# A nanobody against an E. coli TcdB-type helical domain

The target was the TcdB toxin N-terminal helical domain-containing protein from Escherichia coli, possibly just one domain of it: MSPKDKKLIKILKDEIRTYISLPEKNSRKGIESLKNQASILEKLRADVSPVVQDNISEIISSLHSEYKSLKVEIDKKFM

The starting nanobody (VHH): QVQLVESGGGLVQAGGSLRLSCAASGIIFSTATMAWYRQDPGKQRALVARIDRIGSTKYDDSVKGRFTISRDNAKNTVHLQMNSLKPEDTAVYYCNALELLEIFRYWGQGTQVTVSS

Folding the sequences together gives this model.
């Protein structure tokens, strides 16, 4: 695992902990956090084994599902 | 240390029901995708049902309408309700977690489900 990848993993862990701690996930901060997590995972995916790539792809799919759910909640909130 | 502990397997007659449970520890459960896989002798493990962190589910076509996956984030458990069981459902069933912080897939020990005609 490269030094770049170790740094990316640390940033990802910090972003996840920030997201979990948000008082309201259905907010701009929550949406931005999900996007940041996905962006970091995309960078990691390019540099890892096929098994880890598949795991990352599944995690990204899960983040996308949560993003869609939060977006619906936000849209309802401001109608 | 991650630990996934399955329970609820056993012997049941065709048409019967079983409820499998999996207790997870050592992970941030709310961020994990949880799943049940089955393994037939001499074959690779195959996905039966999956539930992501927001409760979105996916099922193998052979179990749709009969099996239901659910999760309880307060208790760190995932369940598989298996209804209308068939002899073809006989297999070892494994709990699986894909955990976000470690980007790792974890497996339980497996629980035997046997469906007699």
């Amino acid at each position: 695992m490269s030094p770049k990848d170790k740094k990316l993993i640390k940033i990802l862990k910090d972003e996840i902990r920030t997201y979990i701690s948000l008082p309201e996930k259905n907010s701009r901060k929550g949406i931005e956090s999900l996007k940041n997590q996905a962006s970091i995972l995309e960078k990691l995916r390019a540099d890892v084994s096929p098994v880890v790539q598949d795991n990352i792809s599944e995690i990204i799919s899960s983040l996308h599902s949560e993003y869609k759910s939060l977006k619906v909640e936000i849209d309802k909130k401001f109608m | 240390q991650v630990q996934l502990v399955e329970s609820g397997g056993g012997l049941v007659q065709a048409g019967g029901s079983l409820r499998l449970s999996c207790a997870a520890s050592g992970i941030i459960f709310s961020t994990a995708t949880m799943a049940w896989y089955r393994q037939d002798p001499g074959k690779q493990r195959a996905l039966v049902a999956r539930i992501d962190r927001i409760g979105s589910t996916k099922y193998d076509d052979s179990v749709k309408g009969r099996f239901t996956i659910s999760r309880d984030n307060a208790k760190n458990t995932v369940h598989l309700q298996m209804n209308s069981l068939k002899p073809e459902d006989t297999a070892v069933y494994y709990c699986n977690a894909l955990e976000l912080l470690e980007i790792f897939r974890y497996w339980g020990q497996g629980t035997q489900v046997t469906v007699s005609s």

The site was almost entirely helical, with hydrophobic target residues such as Ile16 and Ile59 among charged ones. At the start, the nanobody's CDR3 covered those isoleucines and paired with the target's Lys13 and Glu58, while CDR2 reached Glu58 and Glu66.

Every structure and binding effect described here was computed, not measured. Numbering runs sequentially along each chain, without an antibody scheme. A script chose the swaps, all in the nanobody, and each round was compared with the working design, the best so far.

## Round 1: positions 104 and 105

With leucine in place of Phe104 and serine in place of Arg105, predicted affinity decreased. The variant had no reliable pose. Phe104 had only grazed the target's Asn55, but Arg105 had formed a salt bridge with Glu58, which serine cannot make. Either swap could have been responsible.

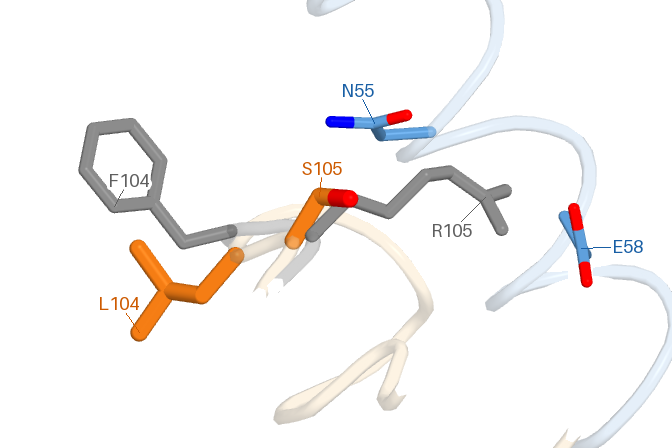
Leu104 and Ser105 overlaid on the earlier pose near Asn55 and Glu58, with old side chains gray, new ones orange and target residues blue. In every panel, a dashed line is a polar contact in that particular model; the text follows the consensus of the predictions, so the two can differ.

## Round 2: positions 50 and 99

Tyrosine in place of Arg50 and leucine in place of Glu99 lowered predicted affinity. Glu99 had lacked a steady contact, whereas Arg50 had also paired with the target's Glu58. Losing that charge may have mattered, though the complex was too uncertain to tell.

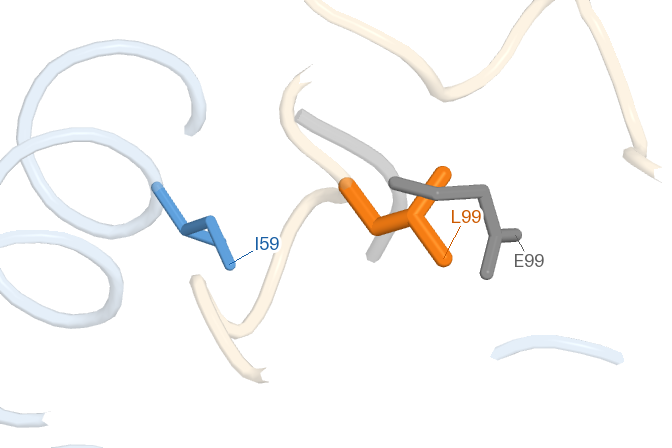
Leu99 overlaid on the earlier pose near the target's Ile59.

## Round 3: positions 31 and 105

Predicted affinity decreased with valine in place of Thr31 and histidine in place of Arg105. Thr31 had brushed the target's Ile16 and Ile20, seemingly suitable neighbours for valine, but mostly neutral histidine would poorly replace the salt bridge to Glu58. No dependable pose emerged.

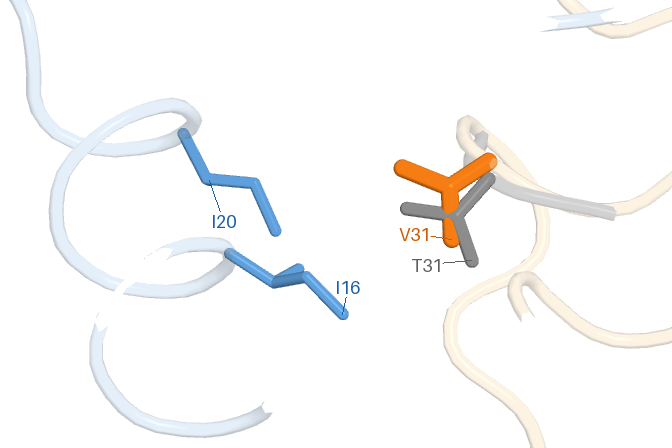
Val31 overlaid on the earlier pose beside the target's Ile16 and Ile20.

## Round 4: positions 31 and 33

Isoleucine in place of Thr31 and tyrosine in place of Thr33 left predicted affinity about unchanged. The larger side chains turned glancing contacts into packing, Ile31 against the target's Ile16 and Ile20, and Tyr33 against Ser62. This brought no net benefit, and the starting sequence remained the working design.

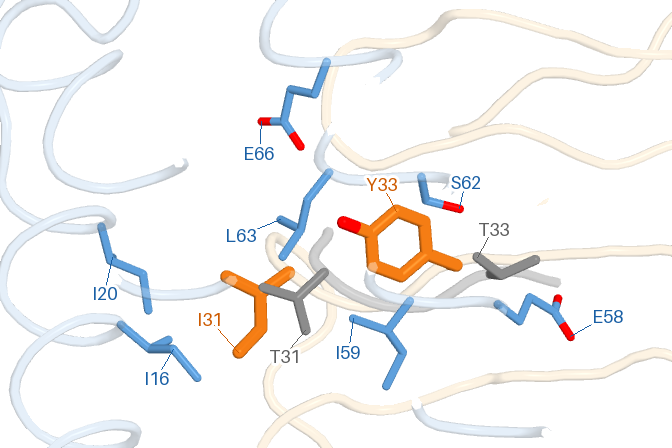
Ile31 and Tyr33 with the target's Ile16, Ile20 and Ser62.

## Round 5: positions 101 and 105

Valine in place of Leu101, with tyrosine in place of Arg105, decreased predicted affinity. Leu101 had lain against the target's Lys13 and Ile16, which shorter valine might struggle to reach, and tyrosine offered Glu58 no charge. The variant could not be placed with confidence.

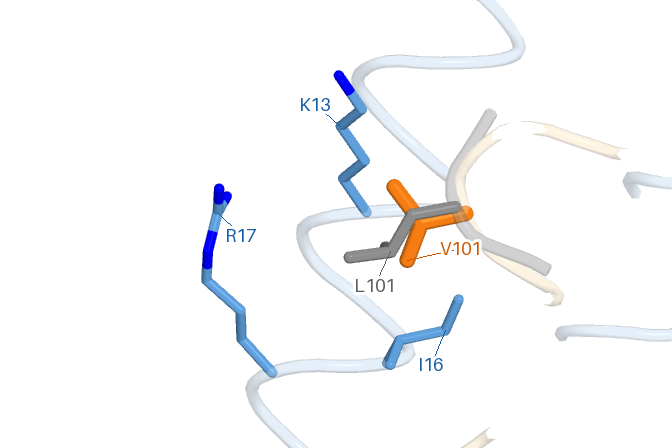
Val101 with the target's Lys13, Ile16 and Arg17.

## Round 6: positions 31 and 98

Predicted affinity fell with glutamate in place of Thr31 and phenylalanine in place of Leu98. The pose was uncertain. Glutamate would bring charge beside the target's Ile16 and Ile20, and a rigid ring might not fit where Leu98 had nestled against Asn55, Glu58 and Ile59.

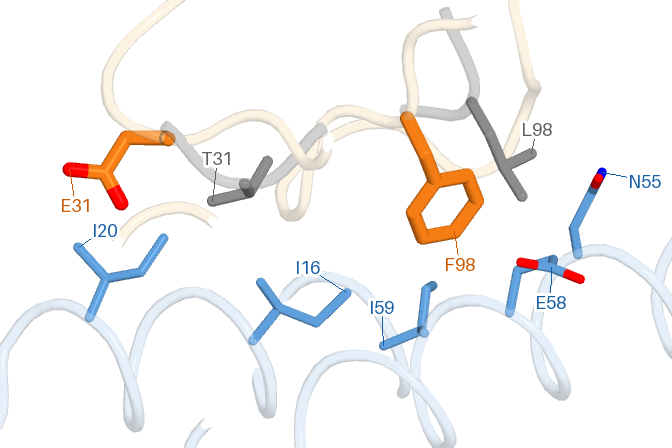
Glu31 and Phe98 with the target's Ile16, Ile20, Asn55, Glu58 and Ile59.

## Round 7: positions 100 and 103

With threonine in place of Leu100 and methionine in place of Ile103, predicted affinity increased greatly. Thr100 kept leucine's contacts with the target's Ile16 and Ile59. Ile103 had packed only against Ile56, but Met103 also reached Leu41, Leu44 and Ile59, and its backbone hydrogen-bonded to Asn55.

The smaller threonine may have let CDR3 settle further into this hydrophobic patch, although neither swap was tested alone. The nanobody's Glu102 lost its salt bridge to Lys13. Both swaps entered the working design.

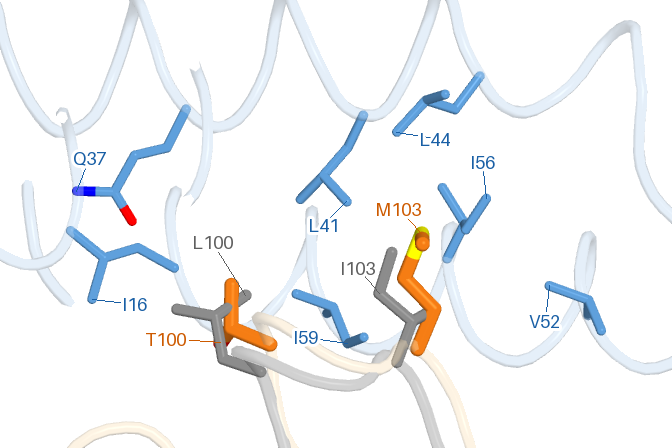
Thr100 and Met103 among the target's Ile16, Leu41, Leu44, Ile56 and Ile59.

## Round 8: positions 28 and 98

Aspartate in place of Ile28 and proline in place of Leu98 sharply decreased predicted affinity. No credible pose remained. Both swaps removed a leucine-sized hydrophobic group, one from the target's Ile20 and the other from Asn55, Glu58 and Ile59. Proline may also have distorted CDR3.

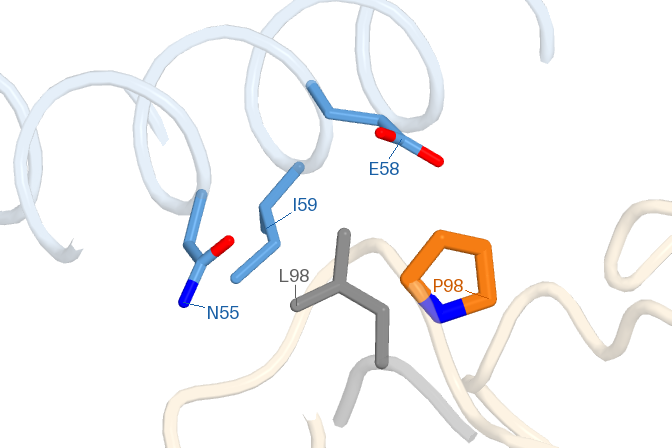
Pro98 overlaid on the earlier pose near the target's Asn55, Glu58 and Ile59.

## Round 9: positions 30 and 52

Aspartate in place of Ser30 and glutamate in place of Asp52 increased predicted affinity. Asp30 rested on the target's Ile20, which serine had only skimmed. Asp52 had grazed Ser65, while the longer Glu52 hydrogen-bonded to Ser62 and packed against it and Glu66, despite the like charge.

Elsewhere, the nanobody's Thr31 settled on Ile16, its Thr33 hydrogen-bonded to Ser62, and its Arg53 met Leu63, suggesting a closer fit of CDR1 and CDR2. Both swaps were kept.

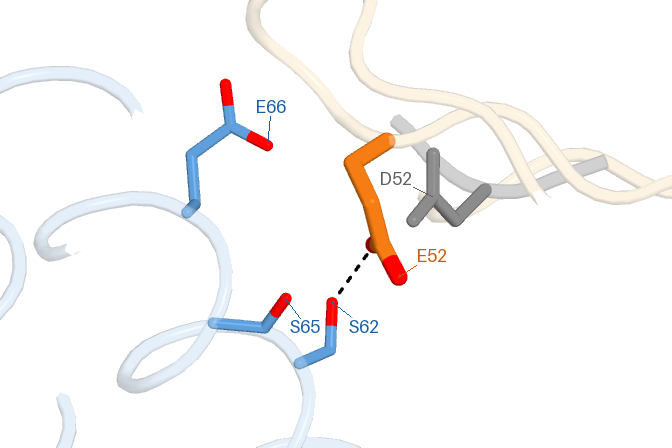
Glu52 with the target's Ser62, Ser65 and Glu66.

## Round 10: positions 53 and 101

Predicted affinity dropped steeply with glutamate in place of Arg53 and isoleucine in place of Leu101. Arg53 had packed against the target's Leu63, and Leu101 against Leu12, Lys13 and Ile16. Another acid near the target's Glu66 was plausibly repelled, but no trustworthy pose was available to check.

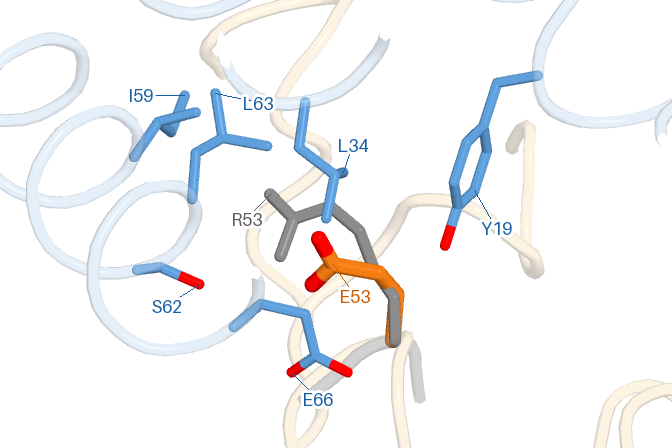
Glu53 overlaid on the earlier pose near the target's Tyr19, Leu63 and Glu66.

## Round 11: positions 33 and 100

Valine in place of Thr33 and leucine in place of Thr100 decreased predicted affinity. Lacking a hydroxyl, Val33 lost the hydrogen bond to the target's Ser62. Leu100 held Ile59 but not Ile16, so extra bulk bought no extra packing. Other contacts shifted both ways, including a restored salt bridge from the nanobody's Glu102 to Lys13.

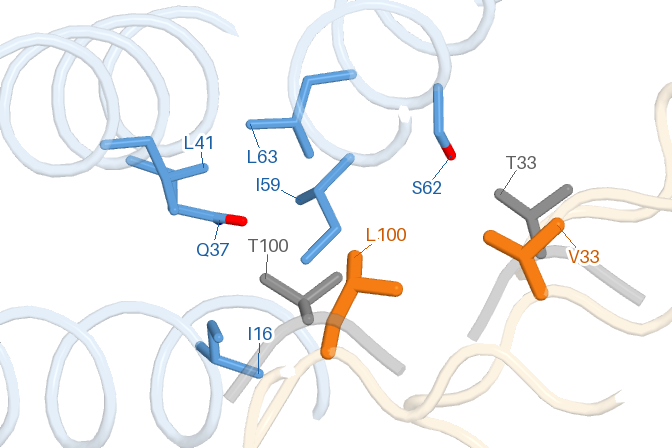
Val33 and Leu100 with the target's Ile16, Ile59 and Ser62.

## Round 12: positions 52 and 56

Isoleucine in place of Glu52 and glycine in place of Ser56 caused a large decrease in predicted affinity. Ile52 still touched the target's Ser62 but could not hydrogen-bond to it, and both positions lost contact with Glu66. The nanobody's Ile54 also lost its backbone hydrogen bond to Glu66, and its Arg53 left Leu63. CDR2 seemed to loosen, even with the charge repulsion removed.

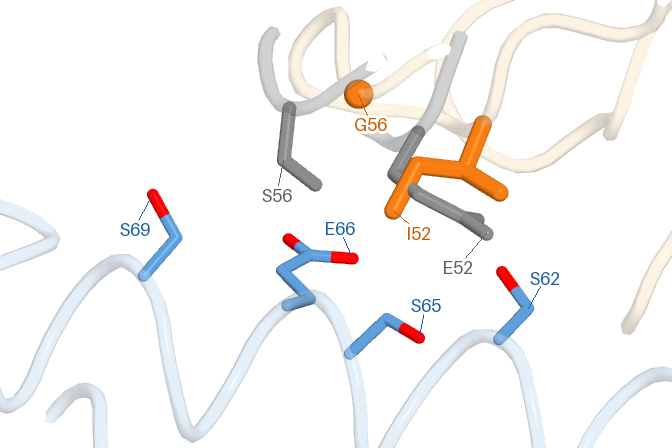
Ile52 and Gly56 with the target's Ser62, Ser65 and Glu66.

## Round 13: positions 55 and 101

With asparagine in place of Gly55 and tyrosine in place of Leu101, predicted affinity decreased greatly. Tyr101 gave up the target's Leu12 but gained packing and a hydrogen bond with Arg17. Position 55 made no steady contact either way, yet its neighbours Arg53 and Ile54 lost the same contacts as in round 12. Glycine may have supported the loop's shape.

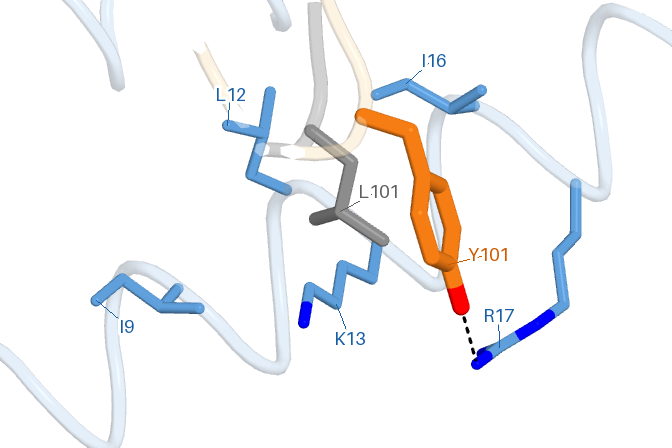
Tyr101 with the target's Leu12, Lys13, Ile16 and Arg17.

## Round 14: positions 99 and 105

Predicted affinity increased with aspartate in place of Glu99 and asparagine in place of Arg105. Position 99 still only brushed the target's Ile59. Asn105 traded the salt bridge for hydrogen bonds to Asn55 and Glu58, so positive charge was dispensable here, perhaps because the short amide suited both partners.

The nanobody's Arg53 left Leu63 for Ile20 and a hydrogen bond to Gln37, and its Ile54 gained Tyr19. Its Thr31 lost Ile20, and its Glu52 lost the bond to Ser62. This became the working design.

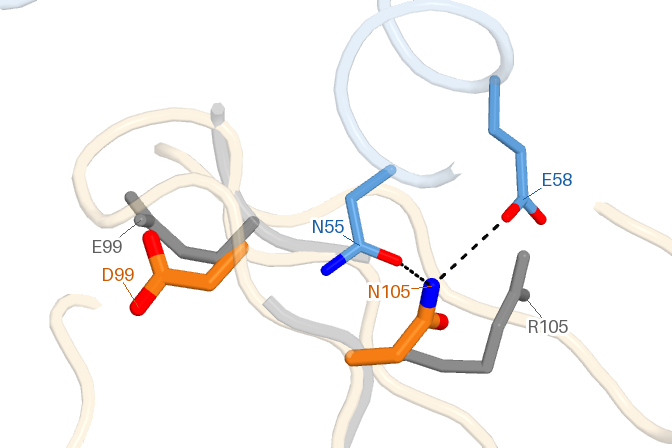
Asp99 and Asn105 with the target's Asn55 and Glu58.

## Round 15: positions 54 and 101

Predicted affinity held roughly steady with histidine in place of Ile54 and methionine in place of Leu101. His54 exchanged packing against the target's Tyr19 and Lys25 for hydrogen bonds to Glu66 and Ser69, possibly an even trade. Flexible Met101 kept Lys13 and Ile16 and added Arg17. Neither swap was adopted.

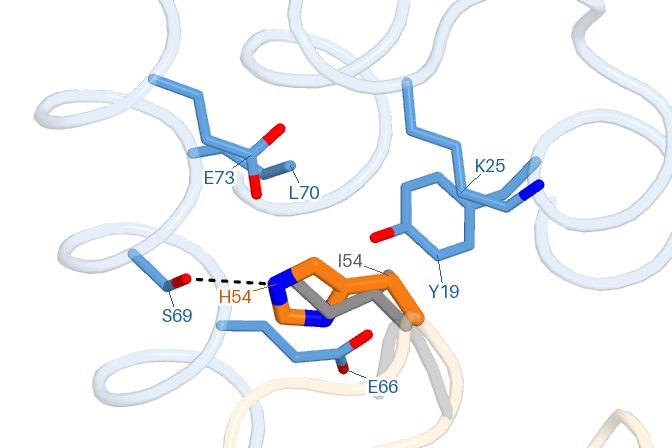
His54 with the target's Tyr19, Lys25, Glu66, Ser69 and Leu70.

## Round 16: positions 53 and 98

Glycine in place of Arg53 and isoleucine in place of Leu98 greatly reduced predicted affinity. The pose became unreliable. Glycine could replace none of arginine's packing against the target's Tyr19 and Ile20, its hydrogen bond to Gln37 or its salt bridge to Glu66. Isoleucine's different branching may also have fitted Glu58 and Ile59 poorly.

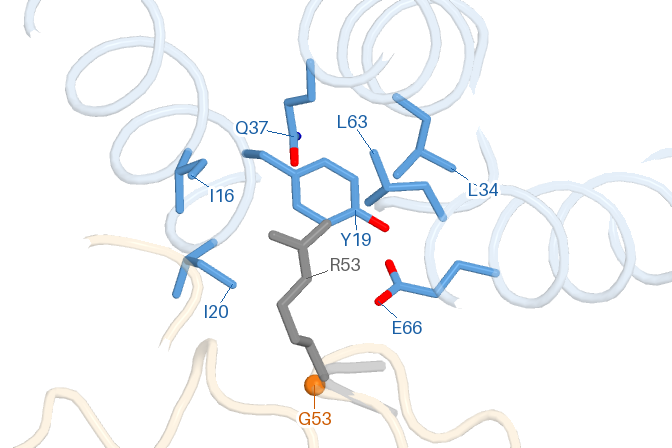
Gly53 overlaid on the earlier pose near the target's Tyr19, Ile20, Gln37 and Glu66.

## Round 17: positions 53 and 99

A large decrease in predicted affinity followed proline in place of Arg53 and serine in place of Asp99. The model found no convincing pose. Since Asp99 had scarcely met the target's Ile59, losing arginine's long, charged side chain seemed the likelier cause.

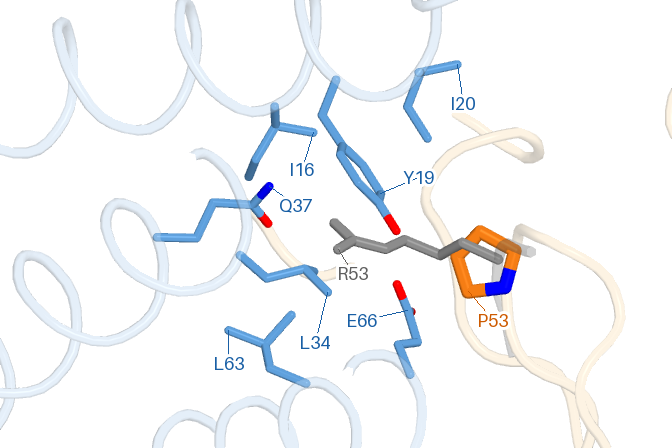
Pro53 overlaid on the earlier pose near the target's Tyr19, Ile20, Gln37 and Glu66.

## Round 18: positions 101 and 102

With phenylalanine in place of Leu101 and aspartate in place of Glu102, predicted affinity fell sharply. Phe101 kept the target's Lys13 and Ile16 and added Arg17. Asp102, one carbon shorter, lost the salt bridge to Lys13. The round 7 design had improved without that bridge, so its loss may not explain the whole drop.

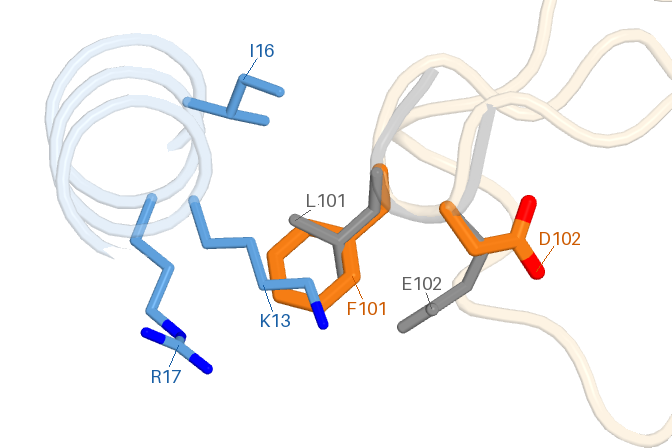
Phe101 and Asp102 with the target's Lys13, Ile16 and Arg17.

## Round 19: positions 103 and 104

Isoleucine in place of Met103 and serine in place of Phe104 increased predicted affinity. Ile103 traded the target's Ile9 and Ile56 for Leu12, keeping Leu41, Ile59 and the backbone hydrogen bond to Asn55, so those contacts did not require methionine. Ser104, like phenylalanine, only grazed Asn55.

The nanobody's Arg50 gained a hydrogen bond to Ser65, and its Asn105 lost one to Asn55. These shifts did not clearly explain the gain. Both swaps were kept.

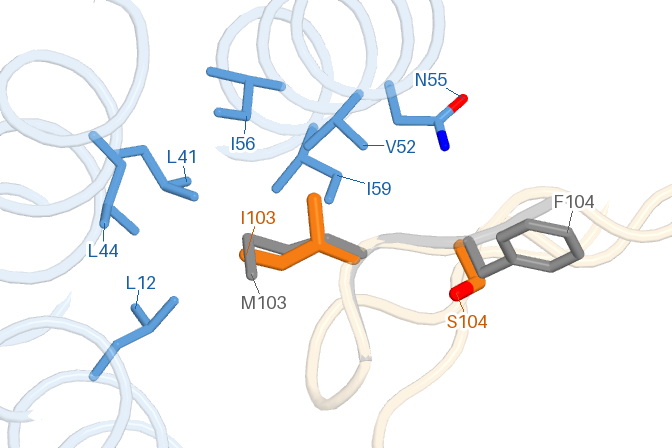
Ile103 and Ser104 with the target's Leu12, Leu41, Asn55, Ile56 and Ile59.

## The final design

The best design overall came from round 19: QVQLVESGGGLVQAGGSLRLSCAASGIIFDTATMAWYRQDPGKQRALVARIERIGSTKYDDSVKGRFTISRDNAKNTVHLQMNSLKPEDTAVYYCNALDTLEISNYWGQGTQVTVSS

It differed from the start by Asp30, Glu52, Asp99, Thr100, Ser104 and Asn105. Its predicted affinity was far higher, and its interface was confidently modelled.

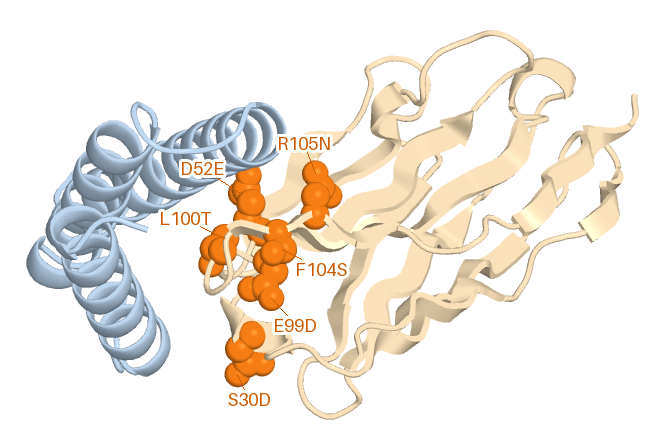
The final complex, with the target pale blue, the nanobody pale orange and side chains that differ from the start as orange spheres.

## What the target wants

Because swaps came in pairs, preferences at single positions are inferences. In CDR3, the predictions favored aliphatic side chains on the target's hydrophobic surface: Leu98 against Glu58 and Ile59, Leu101 against Lys13 and Ile16, and isoleucine or methionine at 103 against Leu41 and Ile59. They preferred compact threonine to leucine at 100. Around this core, the nanobody's Glu102 paired with Lys13 and its Asn105 hydrogen-bonded to Glu58.

In CDR2, the predictions favored Arg53, whose chain packed against the target's Tyr19 and Ile20 while its tip engaged Gln37 and Glu66. Beside it, Ile54 covered Tyr19, Lys25, Glu66 and Leu70. The target's Ser62 and Ser65 suited polar partners, supplied by the nanobody's Thr33, Glu52 and Arg50.

The predictions argued against replacing Arg53, Leu98 or Gly55, against aromatic or beta-branched residues at 101, and against hydrophobic residues at 52. Extra contacts from a larger side chain did not reliably increase predicted affinity.